The target was the ribonuclease P protein component.

Target sequence: MKFTFGKKDKLKSQKLIERLFLEGKSVSAYPLRLVYLQTNFDDGSTLKTGVSVSKRNFKSAVHRNRIKRLLRESYRLNKRLYFNNITTSYALMILYIGKDKPDYDTVNTKMKTVLSSFLEKISRD

Starting minibinder sequence: NEEEEKRRFAKVLRAVARAKSIKEAIKILDKGIDEFEKRGISSETSQALQGLEILADEKEEELNQ

This is the structural model for those sequences.
């Protein structure tokens, strides 16, 4: 099983990020929140995913980048197990909304929870 | 309320679209974030504020490339 999270998988479009936060829906598993929007991608991707950390909770760019790395690592290792049957295209943004620096185990536990909540939410839609 | 927050978000984005540099865009986004905070709005509960923070962070990364 290939655990990848390359450039094609990453959410980079400013206009799409704007739509995501204007129109998107969300699920939460504190300290993670996942915002999502159903959309199509020109490159044929099914999912594009970004990660973010609040500048107001973490003023240091070094700390924010470390937390982003934890989010990306956890997402990369979990996405195939959770998204193997997804057929509708989504833009996703995974946010760290906690105020304390997390460890990987906390991030990974809540990543699994938030991805499961997302799948449950979209199955009902 | 959420509708007013989305309206404020959209207003900041329109101003960002008129910015003439990445540095100006960052200043506009940071000012918008500060205005949300002055109103007592938390990034934990506001999707609009979360969006502004993400866009500001992305612009800072863009500036450093």
């Amino acid at each position: 099983m290939k655990f990848t999270f390359g450039k094609k998988d990453k959410l980079k479009s400013q206009k799409l990020i704007e739509r995501l936060f204007l129109e998107g829906k969300s699920v939460s598993a504190y300290p993670l929140r996942l915002v999502y929007l159903q959309t199509n991608f020109d490159d044929g991707s099914t999912l594009k995913t970004g990660v973010s950390v609040s500048k107001r909770n973490f003023k240091s760019a070094v700390h924010r980048n470390r937390i982003k790395r934890l989010l990306r690592e956890s997402y990369r290792l979990n996405k195939r197990l959770y998204f193997n049957n997804i057929t509708t295209s989504y833009a996703l943004m995974i946010l760290y909304i906690g105020k304390d620096k997390p460890d990987y185990d906390t991030v990974n536990t809540k990543m699994k929870t938030v991805l499961s909540s997302f799948l449950e939410k979209i199955s009902r839609d | 309320n959420e509708e007013e927050e989305k309206r404020r978000f959209a207003k900041v984005l329109r101003a960002v679209a008129r910015a003439k540099s990445i540095k100006e865009a960052i200043k506009i986004l940071d000012k918008g974030i500060d205005e949300f905070e002055k109103r007592g709005i938390s990034s934990e509960t506001s999707q609009a504020l979360q969006g502004l923070e993400i866009l500001a962070d992305e612009k800072e990364e863009e500036l450093n490339q």

All structures and effects on binding described here were computed predictions, not measurements.

## Mutant 1: Glu37

The first swap was glutamate 37 to aspartate, in the binder's second helix. In the starting design, which served as the reference until a mutant surpassed it, Glu37 lay against the target's Arg56 and formed a salt bridge with it.

The predicted effect on binding was negative, and the swap was dropped. The mutant could not be placed reliably on the target. Aspartate keeps the charge but is one methylene shorter, so it may have lacked the reach to engage the arginine.

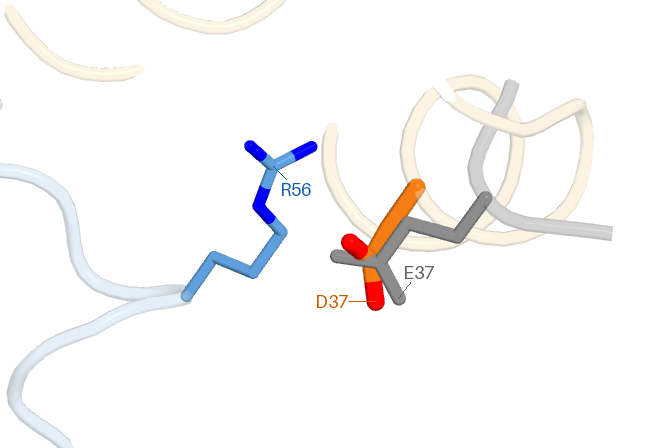
Glutamate 37 to aspartate, with the old side chain in gray, the new one in orange and the target's Arg56 in blue. Throughout, dashed lines are the polar contacts of just the one model drawn; the text goes by what most predictions agree on, which may be fewer bonds.

## Mutant 2: Leu55

Leucine 55 to valine altered a third-helix residue that rested against the target's Ile17 and Glu18.

Relative to the reference, the swap made a poorer predicted binder and was not kept. No dependable binding mode emerged. Valine is shorter and branches next to the backbone, which could have loosened the packing and made the helix less stable.

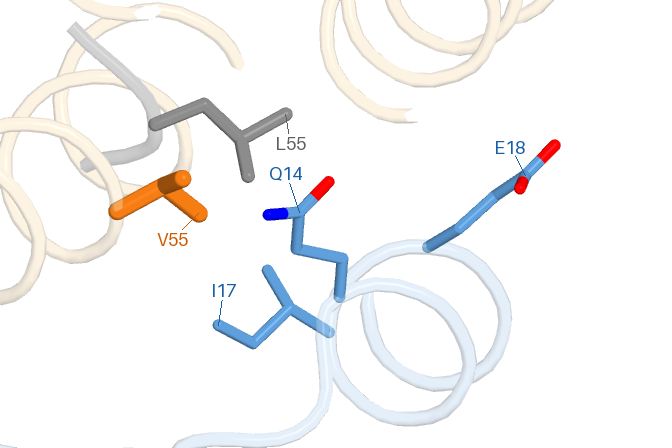
Leucine 55 to valine, beside the target's Gln14, Ile17 and Glu18.

## Mutant 3: Gly51

Glycine 51 to leucine added a side chain where the third helix only grazed the target's Phe21.

The mutant underperformed the reference in the prediction, so glycine stayed. Its contacts were uncertain, but crowding was a plausible cause: a glycine can let a helix approach an aromatic ring more closely than a leucine would allow.

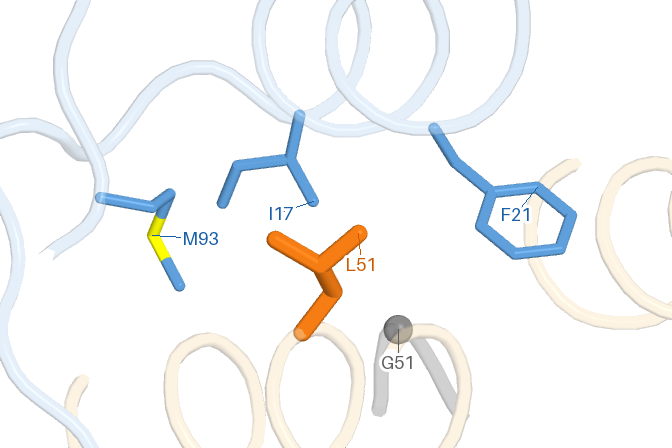
Glycine 51 to leucine, with the target's Ile17, Phe21 and Met93.

## Mutant 4: Leu55 and Glu60

Leucine 55 to methionine was paired with glutamate 60 to aspartate, both in the third helix. Leu55 touched the target's Ile17 and Glu18, while Glu60 lay along the target's Lys55 and formed salt bridges with it and Arg64.

Carrying both swaps, the binder was expected to bind more weakly than the reference, and neither was retained. Its position on the target was unresolved. Either the more flexible methionine or the shorter acid could have been responsible.

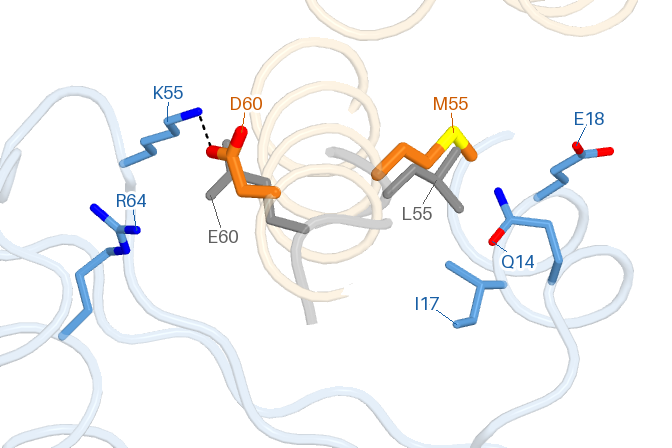
Leucine 55 to methionine and glutamate 60 to aspartate, with the target's Ile17, Glu18, Lys55 and Arg64.

## Mutant 5: Lys59

Lysine 59 to glutamine replaced a third-helix residue that was hydrogen-bonded to the target's Gln14.

The computed verdict was detrimental, and lysine stayed. There was no trustworthy model of the new contacts. Glutamine can also form hydrogen bonds, so the loss of length or positive charge may have mattered more.

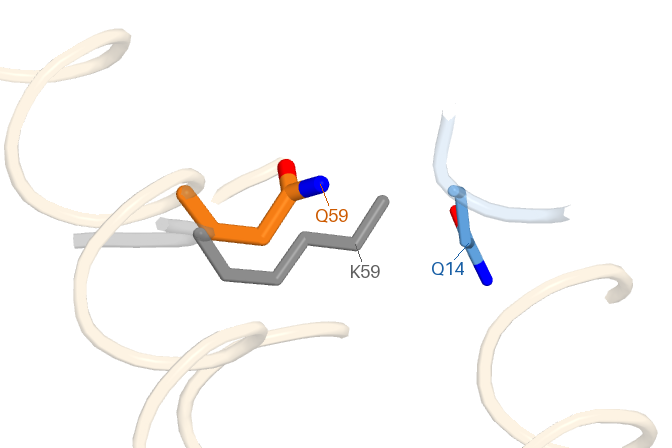
Lysine 59 to glutamine, near the target's Gln14.

## Mutant 6: Ile33

Isoleucine 33 to tyrosine enlarged a second-helix side chain that leaned on the target's Arg56.

The effect on modelled binding was negative, and the reference stood. The complex was too uncertain to interpret. Tyrosine can stack against arginine, but its ring may have fitted poorly in the space the isoleucine had occupied.

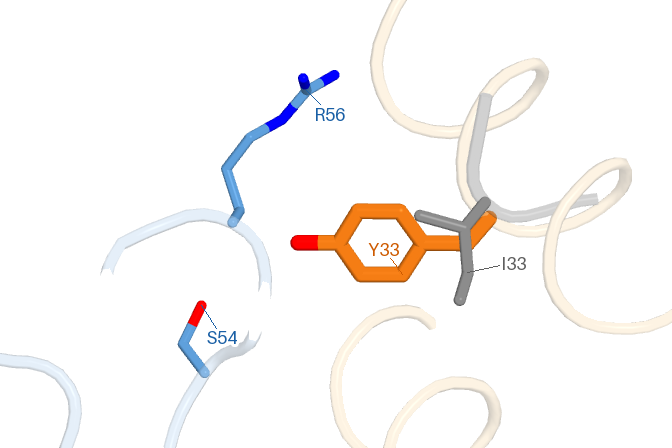
Isoleucine 33 to tyrosine, with the target's Ser54 and Arg56.

## Mutant 7: Leu55

Leucine 55 to alanine left a methyl group where the third helix had met the target's Ile17 and Glu18.

Compared with the reference, this was predicted to be a far poorer binder, and it was discarded. No reliable placement was found. Alanine fared worse than valine despite suiting helices better, which suggested that this position needed nonpolar bulk.

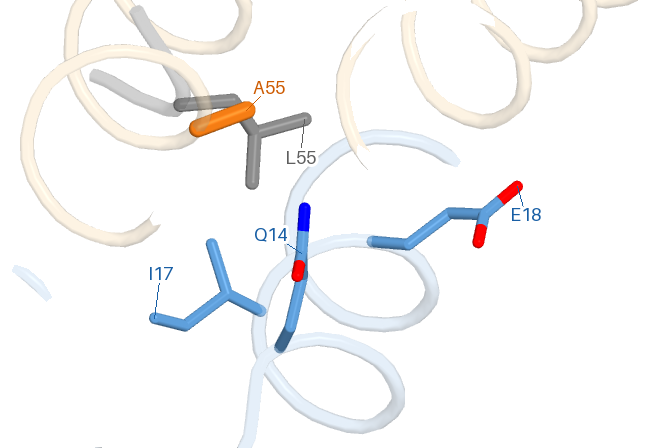
Leucine 55 to alanine, beside the target's Gln14, Ile17 and Glu18.

## Mutant 8: Asp34

Aspartate 34 to proline changed a second-helix residue that formed a salt bridge with the target's Arg56.

In the computed comparison the mutant fell far below the reference and was set aside. Its binding mode was undetermined. Proline cannot donate the backbone hydrogen bond that a helix relies on, so distortion of the helix was a likelier cause than the missing charge alone.

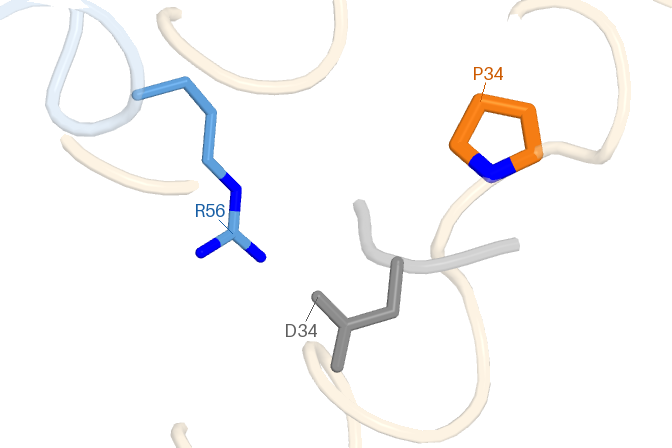
Aspartate 34 to proline, with the mutant laid onto the reference's pose beside the target's Arg56.

## Mutant 9: Asp30 and Ile54

Aspartate 30 to proline, in the second helix, came with isoleucine 54 to valine, in the third. Asp30 paired with the charge of the target's Lys55, and Ile54 nestled among the target's Phe21, Ser52, Met93 and Leu95.

With these swaps, the binder was predicted to be weaker than the reference, which was retained. The new contacts could not be established. A proline within a helix was the natural suspect, although its effect could not be separated from that of the valine.

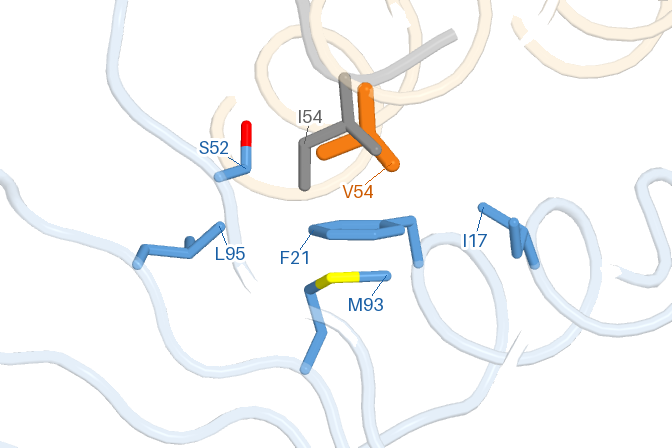
Isoleucine 54 to valine, among the target's Ile17, Phe21, Ser52, Met93 and Leu95.

## Mutant 10: Glu37

Glutamate 37 to alanine removed the second-helix acid that both touched the target's Arg56 and paired with its charge.

The swap was judged detrimental to predicted binding and was not kept. Ala37 scarcely reached the arginine. The binder's Gln50 gained a hydrogen bond to the target's Arg33 but left Phe21, and the binder's Leu55 parted from the target's Glu18. Together with the aspartate result, this suggested that a long acidic side chain suited position 37.

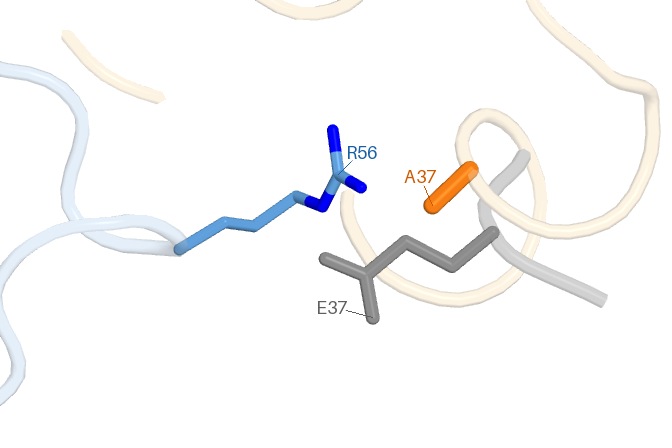
Glutamate 37 to alanine, near the target's Arg56.

## Mutant 11: Leu13 and Ile54

Leucine 13 to methionine, in the first helix, accompanied isoleucine 54 to leucine, in the third. Leu13 touched the target's Glu18, and Ile54 sat against the target's Phe21, Ser52, Met93 and Leu95.

The predicted effect was neutral, and the reference was unchanged. Met13 reached the target's Gln14 as well as Glu18. Leu54 kept Ser52 and Met93 but traded Phe21 and Leu95 for the target's Ile17 and Val51. Among other adjustments, the binder's Glu53 gained a hydrogen bond to the backbone of the target's Lys55, while the binder's Lys59 lost its bond to Gln14. Gains and losses may have cancelled.

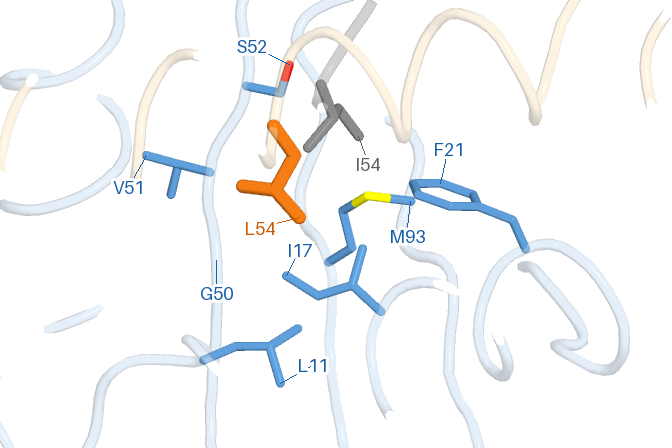
Isoleucine 54 to leucine, among the target's Ile17, Phe21, Val51, Ser52 and Met93.

## Mutant 12: Asp57

Aspartate 57 to glutamine put a neutral amide in place of a third-helix acid that formed salt bridges with the target's Arg64 and Lys68.

Relative to the reference, the mutant was a better predicted binder, and it became the new reference. Gln57 only brushed the target's Ser52, Val53, Ser54 and Lys55, so the contacts did not explain the gain. Possibly the aspartate had paid more to shed its surrounding water than its salt bridges returned.

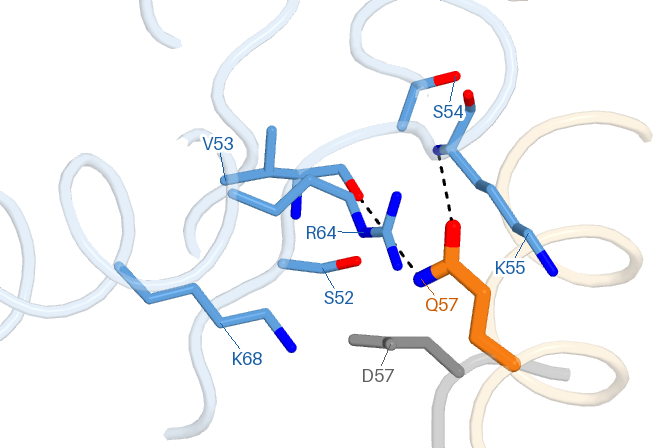
Aspartate 57 to glutamine, with the target's Ser52 through Lys55, Arg64 and Lys68.

## Mutant 13: Glu58

Glutamate 58 to leucine was made next to the new Gln57 in the third helix. Glu58 had only marginal contact with the target's Ile17.

The mutant was predicted to outperform the reference by a wide margin and took its place. Leu58 settled against the target's Gln14, and the binder shifted. Its Lys6 bonded to the backbone of the target's Gly24, its Leu13 met the target's Leu22, and its Gly40 backbone hydrogen-bonded to the target's Arg56. Meanwhile, its Glu37 lost the salt bridge to Arg56, and its Gln47 lost hydrogen bonds to the target's backbone at Phe21 and Gly24. Replacing a little-used charge with nonpolar surface probably helped, though the repositioning may have contributed.

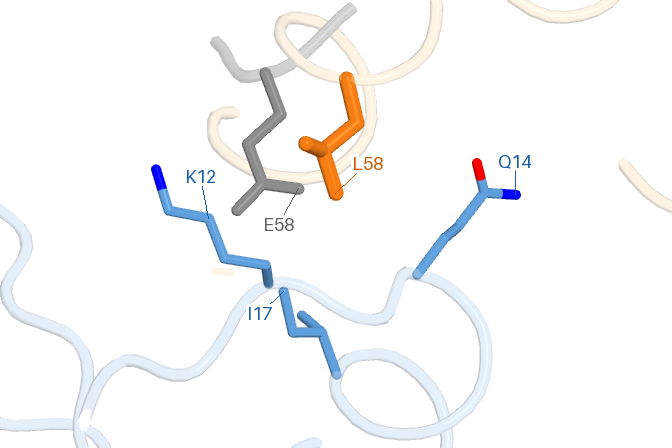
Glutamate 58 to leucine, beside the target's Lys12, Gln14 and Ile17.

## Mutant 14: Leu49 and Ile54

Leucine 49 to tyrosine was combined with isoleucine 54 to valine, both in the third helix. In the reference, Leu49 lay against the target's Arg56, and Ile54 against the target's Ile17, Phe21, Ser52 and Met93.

Carrying this pair, the binder was expected to be stronger, and it became the reference. Tyr49 still met Arg56, while Val54 kept only Phe21 and Met93. The binder moved again: its Asp34 and Glu37 formed salt bridges with Arg56, its Thr45 backbone bonded to the target's Arg33, and the recently gained contacts of its Lys6, Leu13 and Gly40 disappeared.

An aromatic ring may have suited the flat, charged end of the arginine, but neither swap was tested alone. Valine's acceptance here pointed toward the proline as the trouble in mutant 9, although the surrounding sequence differed.

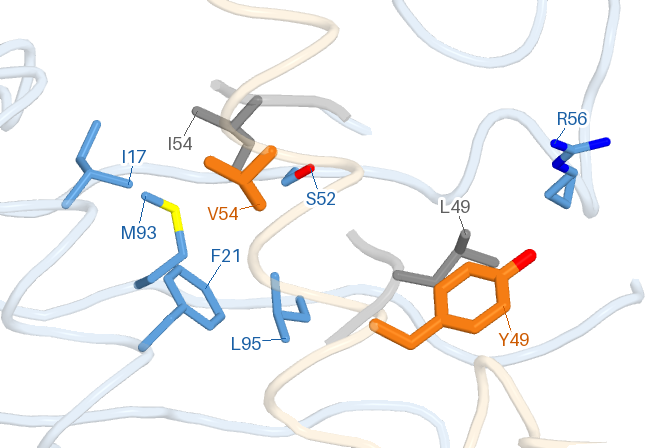
Leucine 49 to tyrosine and isoleucine 54 to valine, with the target's Ile17, Phe21, Ser52, Arg56 and Met93.

## Mutant 15: Asp34 and Lys59

Aspartate 34 to tyrosine, in the second helix, came with lysine 59 to arginine, in the third. Asp34 formed a salt bridge with the target's Arg56, and Lys59 a hydrogen bond with the target's Gln14.

The pair proved inconsequential for predicted binding and was not carried forward. Tyr34 found no lasting partner, Arg59 kept the hydrogen bond while also resting against Gln14, and the binder's Ser43 met Arg56. Unless the swaps offset each other, the Asp34 salt bridge was dispensable, consistent with proline having harmed the helix at that position.

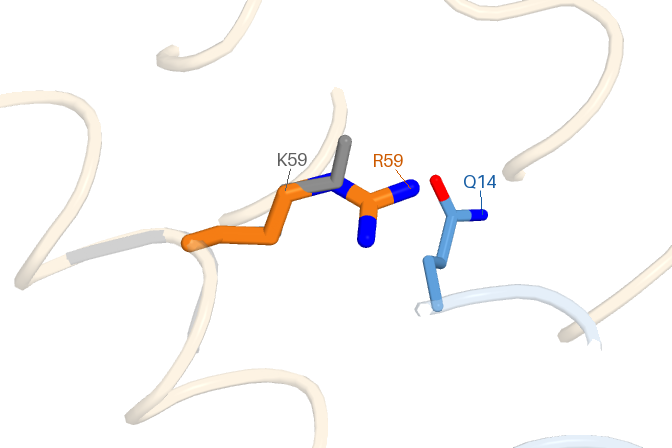
Lysine 59 to arginine, near the target's Gln14.

## Mutant 16: Phe9 and Gln47

Phenylalanine 9 to tyrosine, in the first helix, was joined by glutamine 47 to isoleucine, in the third. Phe9 covered the target's Phe21 and Leu22. Gln47 touched Phe21 and hydrogen-bonded to the target's Arg33 and to the backbone of its Phe21 and Gly24.

The computed effect on binding was neutral, and neither swap was adopted. Tyr9 preserved the ring's packing and added a hydrogen bond to the backbone of the target's Glu18. Ile47 lay against Phe21 and Arg33 without the glutamine's hydrogen bonds. The target's Arg56 gained contact with the binder's Ser43 and lost its salt bridge to Asp34. The new interactions may have balanced those given up.

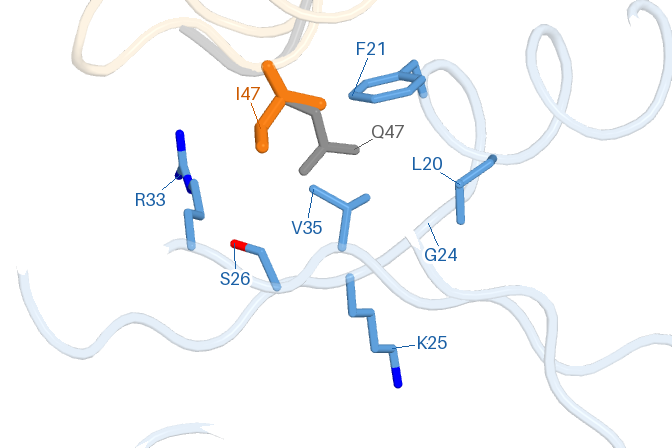
Glutamine 47 to isoleucine, with the target's Phe21, Gly24 and Arg33.

## What the predictions favored

The best design was mutant 14, which carried leucine 49 to tyrosine, isoleucine 54 to valine, aspartate 57 to glutamine and glutamate 58 to leucine. It was predicted to bind far better than the starting design, and its interface was modelled with confidence.

Final sequence: NEEEEKRRFAKVLRAVARAKSIKEAIKILDKGIDEFEKRGISSETSQAYQGLEVLAQLKEEELNQ

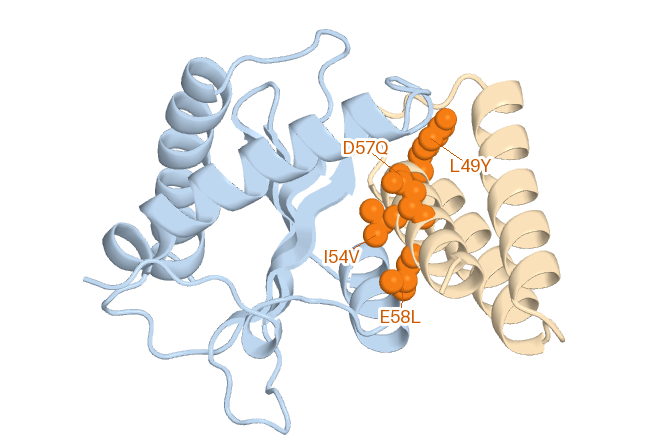
The whole final complex, with the target in pale blue, the binder in pale orange and the side chains that differ from the start as orange spheres.

The predictions favored a largely nonpolar binder surface against the target's helix from Gln14 to Leu22 and the nearby Met93. This meant leucines at binder positions 55 and 58, an aromatic ring at 9, a branched aliphatic residue at 54 and glycine, rather than leucine, at 51. Neutral glutamine was preferred to aspartate at 57, and in the final complex it hydrogen-bonded to the target's Lys68 and the backbone of Val53.

Around that core, the favored design met the target's positive charges with glutamates: binder Glu37 with Arg56, Glu60 with Lys55 and Glu61 with Lys68. Its Tyr49 also lay against Arg56. Hydrogen bonds ran from its Gln47 and Gln50 to the target's Arg33, from its Glu53 to the target's Ser54 loop, and from a long basic residue at 59 to the target's Gln14.

The predictions disfavored shortening binder residues 37 or 55, adding bulk at 33 or 51, placing glutamine at 59 and introducing proline into the second helix. A salt bridge alone was a poor guide to a residue's worth, since replacing Glu37 lowered predicted binding whereas replacing Asp57 raised it.